Substitutions in a minibinder against a MoaD/ThiS family protein

The target is a MoaD/ThiS family protein from an Aerophobetes bacterium.

Target sequence: MKVKVQLRLLKVNDDVEIELKESSTIRHLLEKLVSIYGDDLKKLIYSTRQRFGVMAIVNGERSKLDQKLKHKDELLLILPVVGG

Starting binder sequence: NEEEEDERIDKYEELFKELADEMLDAAGVNSPDDKRELKRFIRKKFKKFRKKFAKVRKANGDDKRERRRFFMRQLGDVWGAVQEKVAKIVRESQ

Predicted complex (target, then binder):
Amino acid sequence: MKVKVQLRLLKVNDDVEIELKESSTIRHLLEKLVSIYGDDLKKLIYSTRQRFGVMAIVNGERSKLDQKLKHKDELLLILPVVGG
Amino acid sequence: NEEEEDERIDKYEELFKELADEMLDAAGVNSPDDKRELKRFIRKKFKKFRKKFAKVRKANGDDKRERRRFFMRQLGDVWGAVQEKVAKIVRESQ
């Protein structure tokens, strides 16, 4: 399945389409994004020092990271931090 | 429906204000003037969002997919602007 993602994650600002296995969750999407964008993104997403983790908005609704995605879902991913 | 959409826009305005305020706090920027400036900036961005969305509603009637696509695009654009504004305030406080 394919999803459209607006990335607003500090150093990674991009609009991308990502292919995922069926029944993938937002957490699986984040793992896929880390494999694409590398350790700098991994450190941003998985840091335990942030007040807010990555926030996902799916089709206009705030969603939990364990929510399953559907084909043609539209996502906005934000990370509310000011830098390192 | 339009009332539900407007409530959602209001919810995101308040969320973005909360997140942006926390970002200033985490950066050590406590100035009431800076926080008021940031809240005003966010309010103005969401005022423009509401105006543009009203036009999209009129132009697209019952096309829920097109309205959702516009909503997501606008929300992403507004967040980008908020993040940039916060970064500017932090730079100028140093």

All structures and binding effects here are computed predictions, with no experimental measurement behind them.

The first step is Leu75Phe in the binder's third helix, where the leucine rests against target Ile57 and Leu76. Predicted binding is weaker. The phenylalanine loses Ile57 and only grazes Leu76, suggesting that a rigid ring fits this hydrophobic patch poorly. The starting design remains the parent, the best design so far and the basis for the next step.

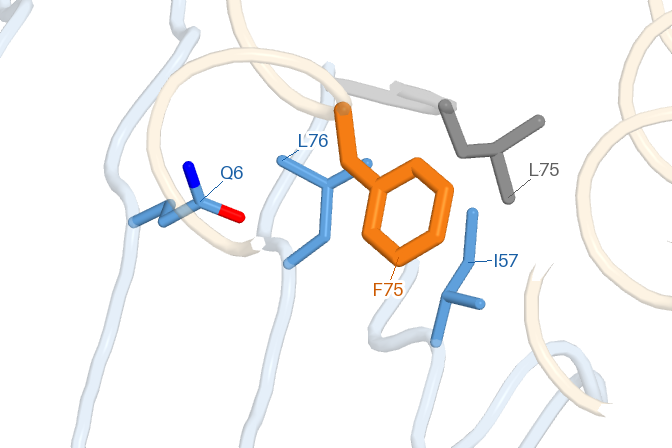
Leu75Phe beside target Gln6, Ile57 and Leu76, with the old side chain gray, the new one orange and target residues blue. In every panel, a dashed line is a polar contact in that particular model; only those that persist from model to model count as bonds in the text.

The next step combines Leu15Arg, Met23Phe, Gly76Asn and Gln83Glu. In the first helix, Leu15 lies against target Met55, and Met23 against Pro80, Val81 and Val82. In the third, Gly76 brushes target Gln6, Arg8 and Leu76, while Gln83 hydrogen-bonds to the backbone of Leu79. The combination is predicted to be very harmful. No reliable binding arrangement emerges, and this step alone cannot apportion the blame.

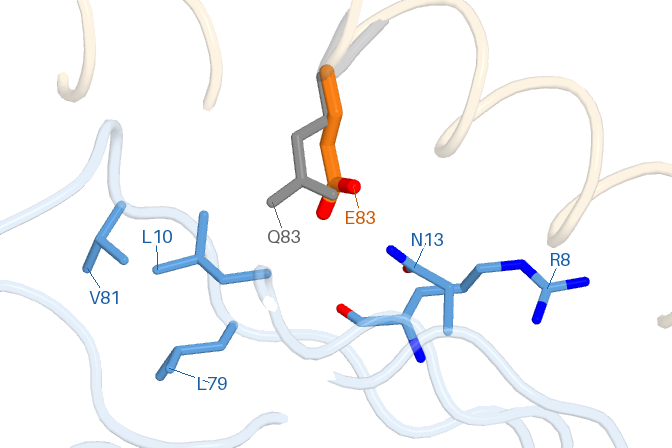
Gln83Glu, overlaid on the parent's pose, with target Arg8, Leu10, Asn13, Leu79 and Val81.

Gly76Asn is then made alone, adding a side chain where the binder passes close to target Gln6, Arg8 and Leu76. Predicted affinity decreases sharply. Again the complex cannot be modelled with confidence, probably because there is no room for asparagine. This substitution could by itself account for the previous result.

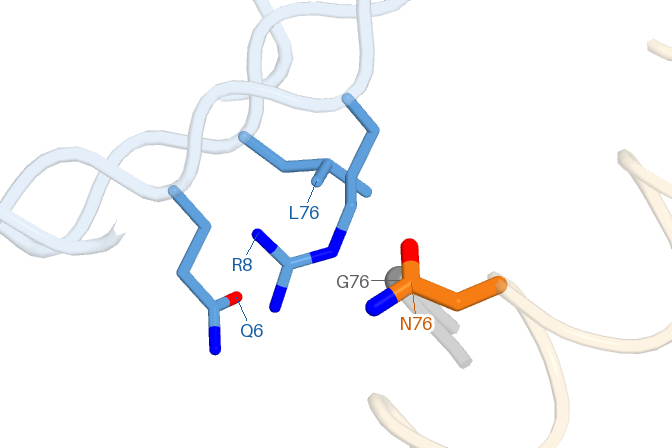
Gly76Asn with target Gln6, Arg8 and Leu76.

Trp79Asp replaces a third-helix ring that sits against target Arg8, Ile78 and Pro80. The variant is a far poorer predicted binder, with no dependable pose. Aspartate might in principle pair with the arginine, but it presumably cannot replace the broad nonpolar surface of tryptophan.

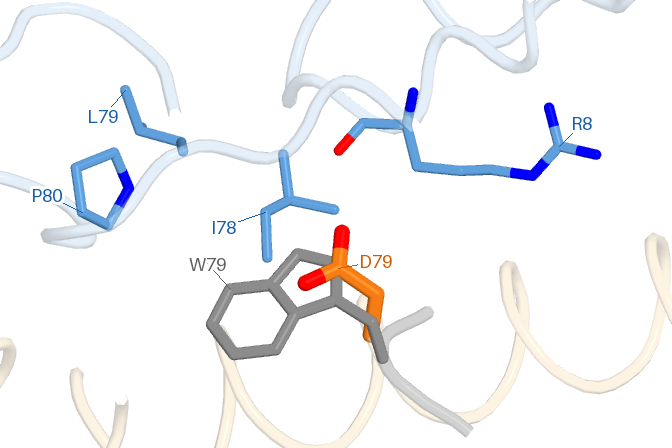
Trp79Asp with target Arg8, Ile78, Leu79 and Pro80.

Leu75Lys returns to the binder leucine that touches target Ile57 and Leu76. It is predicted to be harmless, though without clear gain, so the parent stays. The binder shifts, and the lysine keeps Leu76 while giving up Ile57. Its flexible hydrocarbon stem may adapt where the phenylalanine ring could not.

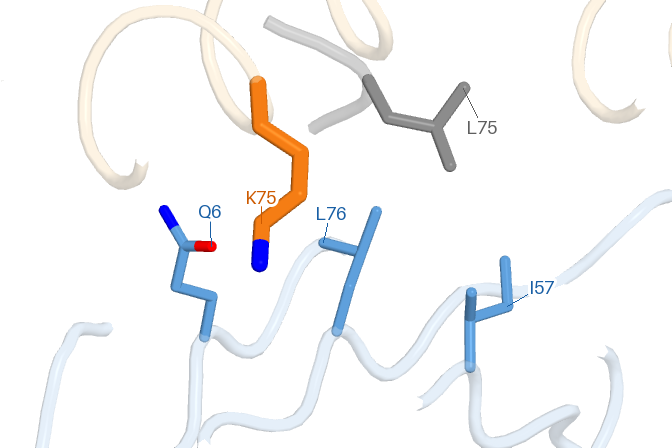
Leu75Lys with target Gln6, Ile57 and Leu76.

Asp10Ala changes a first-helix residue with no persistent target contact. The modelled interface improves, and this variant becomes the parent. Alanine makes no steady contact either, but the pose moves. Binder Arg8 and Lys11 form salt bridges with target Glu74 and Glu61, respectively, and Tyr12 hydrogen-bonds to the Asn59 backbone, while binder Leu19 and Glu22 leave target Phe52. Alanine favors helices and removes a charge from an acidic stretch, so the effect may come through the binder's own structure.

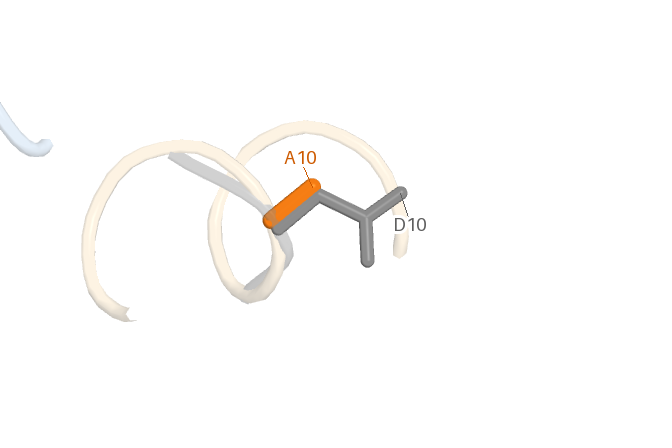
Asp10Ala, with no target residue near enough to draw.

Arg73Lys alters a third-helix arginine that lightly touches target Gln6, Arg8 and Asp15. Predicted binding is much weaker. Lysine keeps only a glancing contact with Gln6, and the binder moves, losing the salt bridges and hydrogen bond it had just gained, though others form. Arginine's reach toward Asp15 may matter, but such faint contacts hardly explain so large an effect.

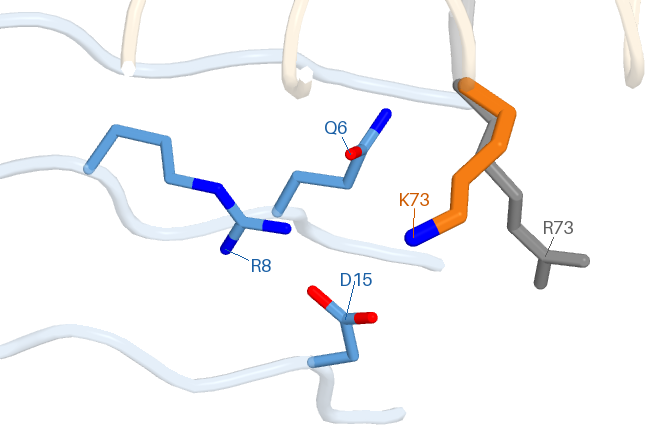
Arg73Lys with target Gln6, Arg8 and Asp15.

Ala27Leu, Arg69Lys, Arg73Lys and Gln83Val come together. In the parent, Ala27 skims target Val82, Arg69 skims Asp15, Arg73 lies near Gln6, Arg8 and Asp15, and Gln83 hydrogen-bonds to the backbone of Leu79 and Val81. The modelled interface deteriorates greatly. Val83 meets target Leu10, but its side chain cannot hydrogen-bond. Leu27 finds no steady partner, and the lysines scarcely reach the target. Since Arg73Lys alone does comparable predicted harm, the others cannot be judged.

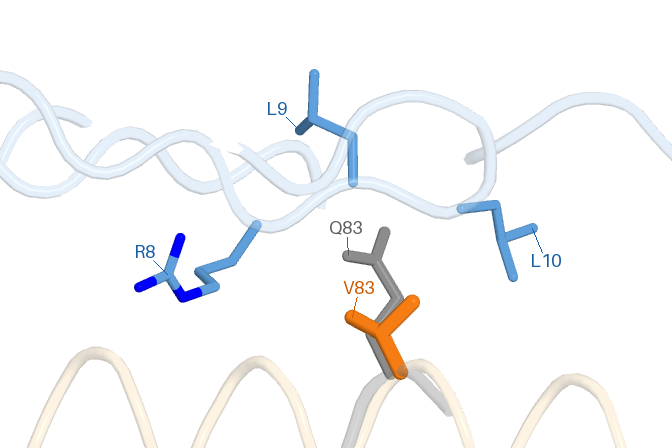
Gln83Val with target Arg8, Leu9 and Leu10.

Met72Leu changes a third-helix methionine lying against target Gln6, Glu74 and Leu75. Predicted affinity decreases steeply. The leucine adds contacts with target Ile57 and Leu76 and a backbone hydrogen bond to Gln6, but the binder shifts and the polar contacts gained with Asp10Ala disappear. A branched side chain may fit only by displacing the helix, so extra local contacts need not be a benefit.

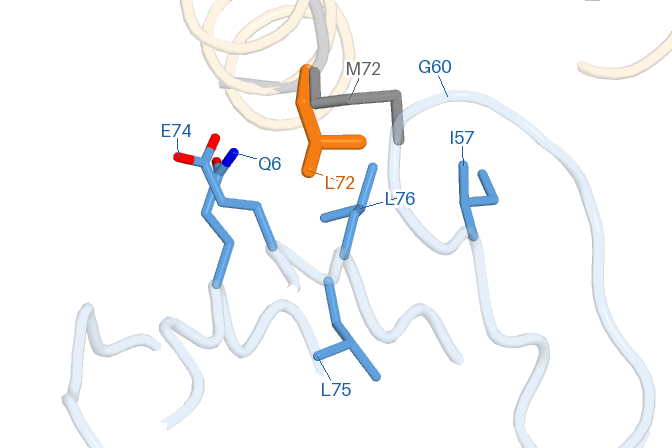
Met72Leu with target Gln6, Ile57, Gly60, Glu74, Leu75 and Leu76.

Met72His puts a ring in place of the same methionine, beside target Gln6, Glu74 and Leu75. This is a much poorer predicted binder. Histidine touches target Asn59 and Glu74, with a backbone hydrogen bond to Gln6, but binder Arg8 loses target Glu74 and binder Arg69 comes near the like-charged target Lys4. Both replacements point to a preference for methionine's slender, flexible chain.

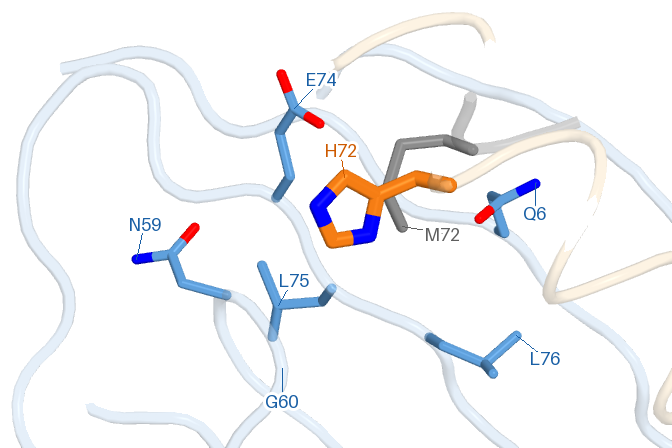
Met72His with target Gln6, Asn59, Gly60, Glu74, Leu75 and Leu76.

Leu19Asp introduces a charge where the first helix leans on target Met55. The substitution is predicted to be strongly harmful. The pose changes, and the aspartate lies against target Pro80 instead. A carboxylate in these nonpolar surroundings probably loses water without finding a compensating partner.

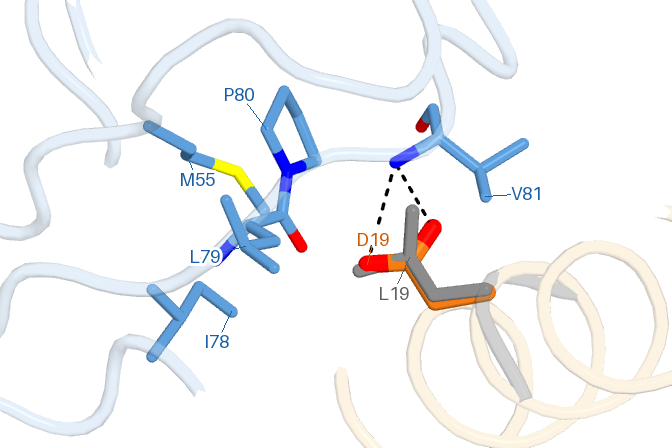
Leu19Asp with target Met55, Ile78, Leu79, Pro80 and Val81.

Ile42Val trims a second-helix residue that has no lasting contact with the target. Predicted binding is stronger, and the substitution joins Asp10Ala in the parent. Valine also stays clear of the target, so the contacts offer no explanation, though a small adjustment within the binder is possible.

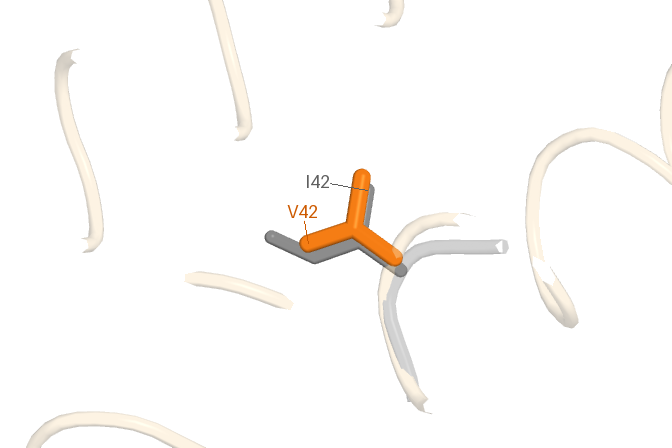
Ile42Val, with no target residue near enough to draw.

Leu15Glu replaces a first-helix leucine that now touches target Ile57, Glu61 and Arg62. Predicted affinity decreases. The glutamate forms a salt bridge with Arg62 and meets Met55, but the binder moves and its Arg8 loses target Asn59 and Glu74. The new ion pair apparently does not repay the loss of hydrophobic packing.

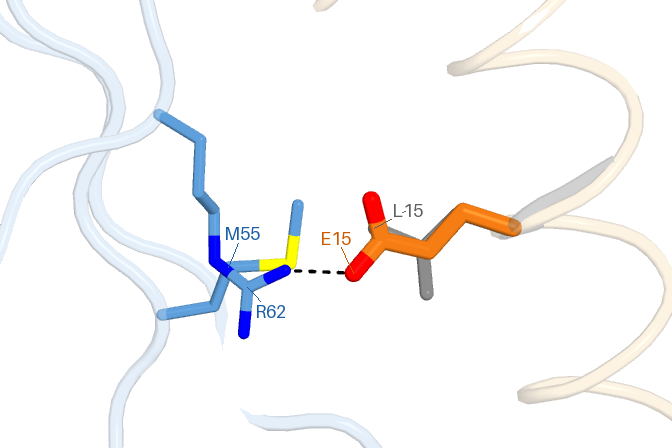
Leu15Glu with target Met55 and Arg62.

Another step combines Arg8Trp, Glu22Val, Ala27Lys and Val90Asp. Binder Arg8 hydrogen-bonds to target Asn59 and pairs with Glu74, Glu22 pairs with target Arg62, Ala27 just reaches Val82, and Val90 packs against it. The modelled interface deteriorates badly. In a shifted pose, Trp8 lies on target Glu61 and Val22 on Phe52 and Val81, while Lys27 and Asp90 have no regular partners. Lost salt bridges and lost packing on Val82 could all contribute, but no substitution is isolated.

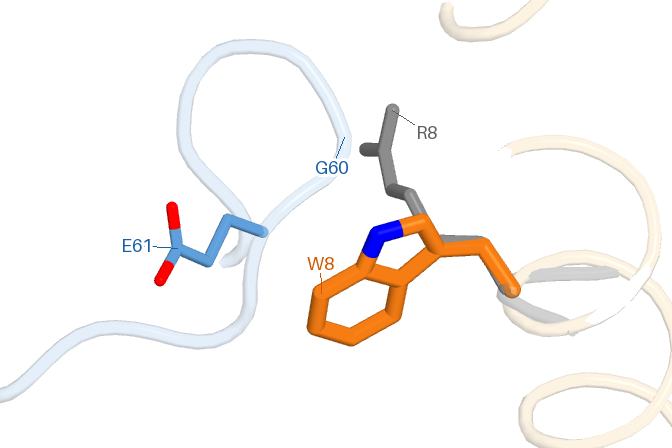
Arg8Trp with target Gly60 and Glu61.

Val90Met lengthens the side chain that meets target Val82 near the end of the third helix. Predicted binding is far weaker. Methionine still touches Val82, and the only contact lost is between binder Met72 and target Leu75. A compact residue may fit better, although the contacts leave the size of the effect unexplained.

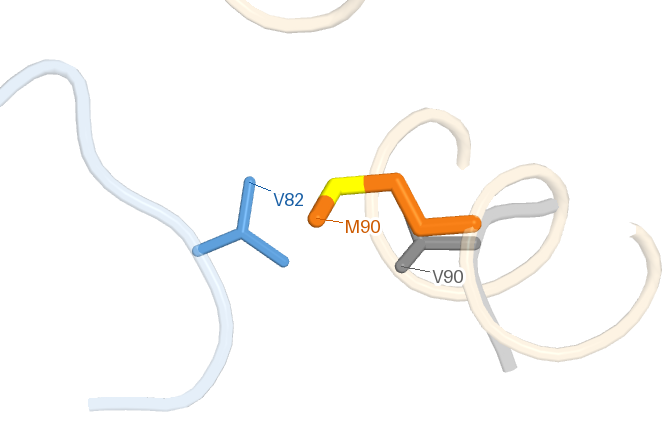
Val90Met with target Val82.

Tyr12Asn, Ala26Glu, Gln83His and Ala87Arg are made together. Tyr12 covers target Ile57, Asn59 and Gly60 and hydrogen-bonds to the backbone of the latter two. Ala26 has no steady contact, Gln83 bonds to the backbone of target Leu79 and Val81, and Ala87 grazes Val82. The set is predicted to be helpful and is kept. Asn12 retains the bond to Gly60 and His83 the bond to Val81, while Glu26 brushes target Arg51 and Arg87 gains a hydrogen bond to the Val82 backbone. Binder Arg8 also trades target Glu74 for Glu61, so the Glu74 pairing appears dispensable. Arg87's bond may help, but the credit belongs to the group.

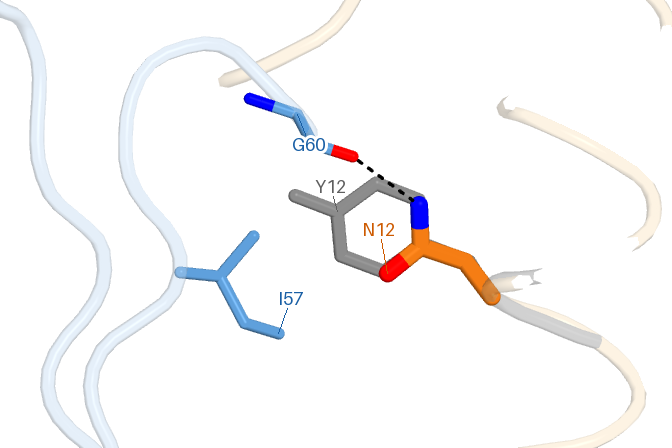
Tyr12Asn with target Ile57 and Gly60.

This design is the best of the run, carrying Asp10Ala, Tyr12Asn, Ala26Glu, Ile42Val, Gln83His and Ala87Arg. It is a far better predicted binder than the start, and its interface is modelled with confidence.

Final binder sequence: NEEEEDERIAKNEELFKELADEMLDEAGVNSPDDKRELKRFVRKKFKKFRKKFAKVRKANGDDKRERRRFFMRQLGDVWGAVHEKVRKIVRESQ

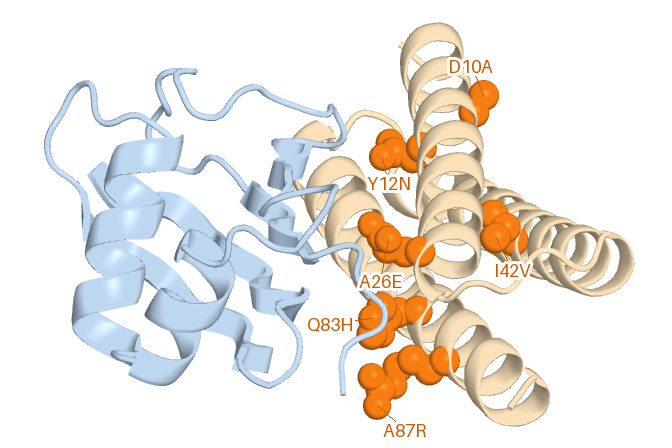
The final complex, with the target pale blue, the binder pale orange and side chains that differ from the start as orange spheres.

For this target, the predictions favor nonpolar packing from the first and third helices, edged by polar contacts. Binder Leu15, Leu19 and Met23 cover the surface around target Met55 and Pro80, and Trp79 lies across target Arg8, Ile78 and Pro80. Acidic residues at binder positions 15, 19 and 79 are disfavored. Along the target's strands, the models prefer flexible methionine at binder position 72, arginine at 73, glycine at 76, and leucine or lysine over phenylalanine at 75. Compact valine is preferred at 90, against target Val82.

At the edges, the favored design pairs binder Arg8 with a target glutamate and uses positions 12, 83 and 87 to hydrogen-bond to the backbone of target Gly60, Val81 and Val82, though these roles are not tested singly. Away from the interface, the predictions favor alanine at binder position 10 and valine at 42. They discourage adding bulk at close approaches or assuming that a chemically similar replacement is safe.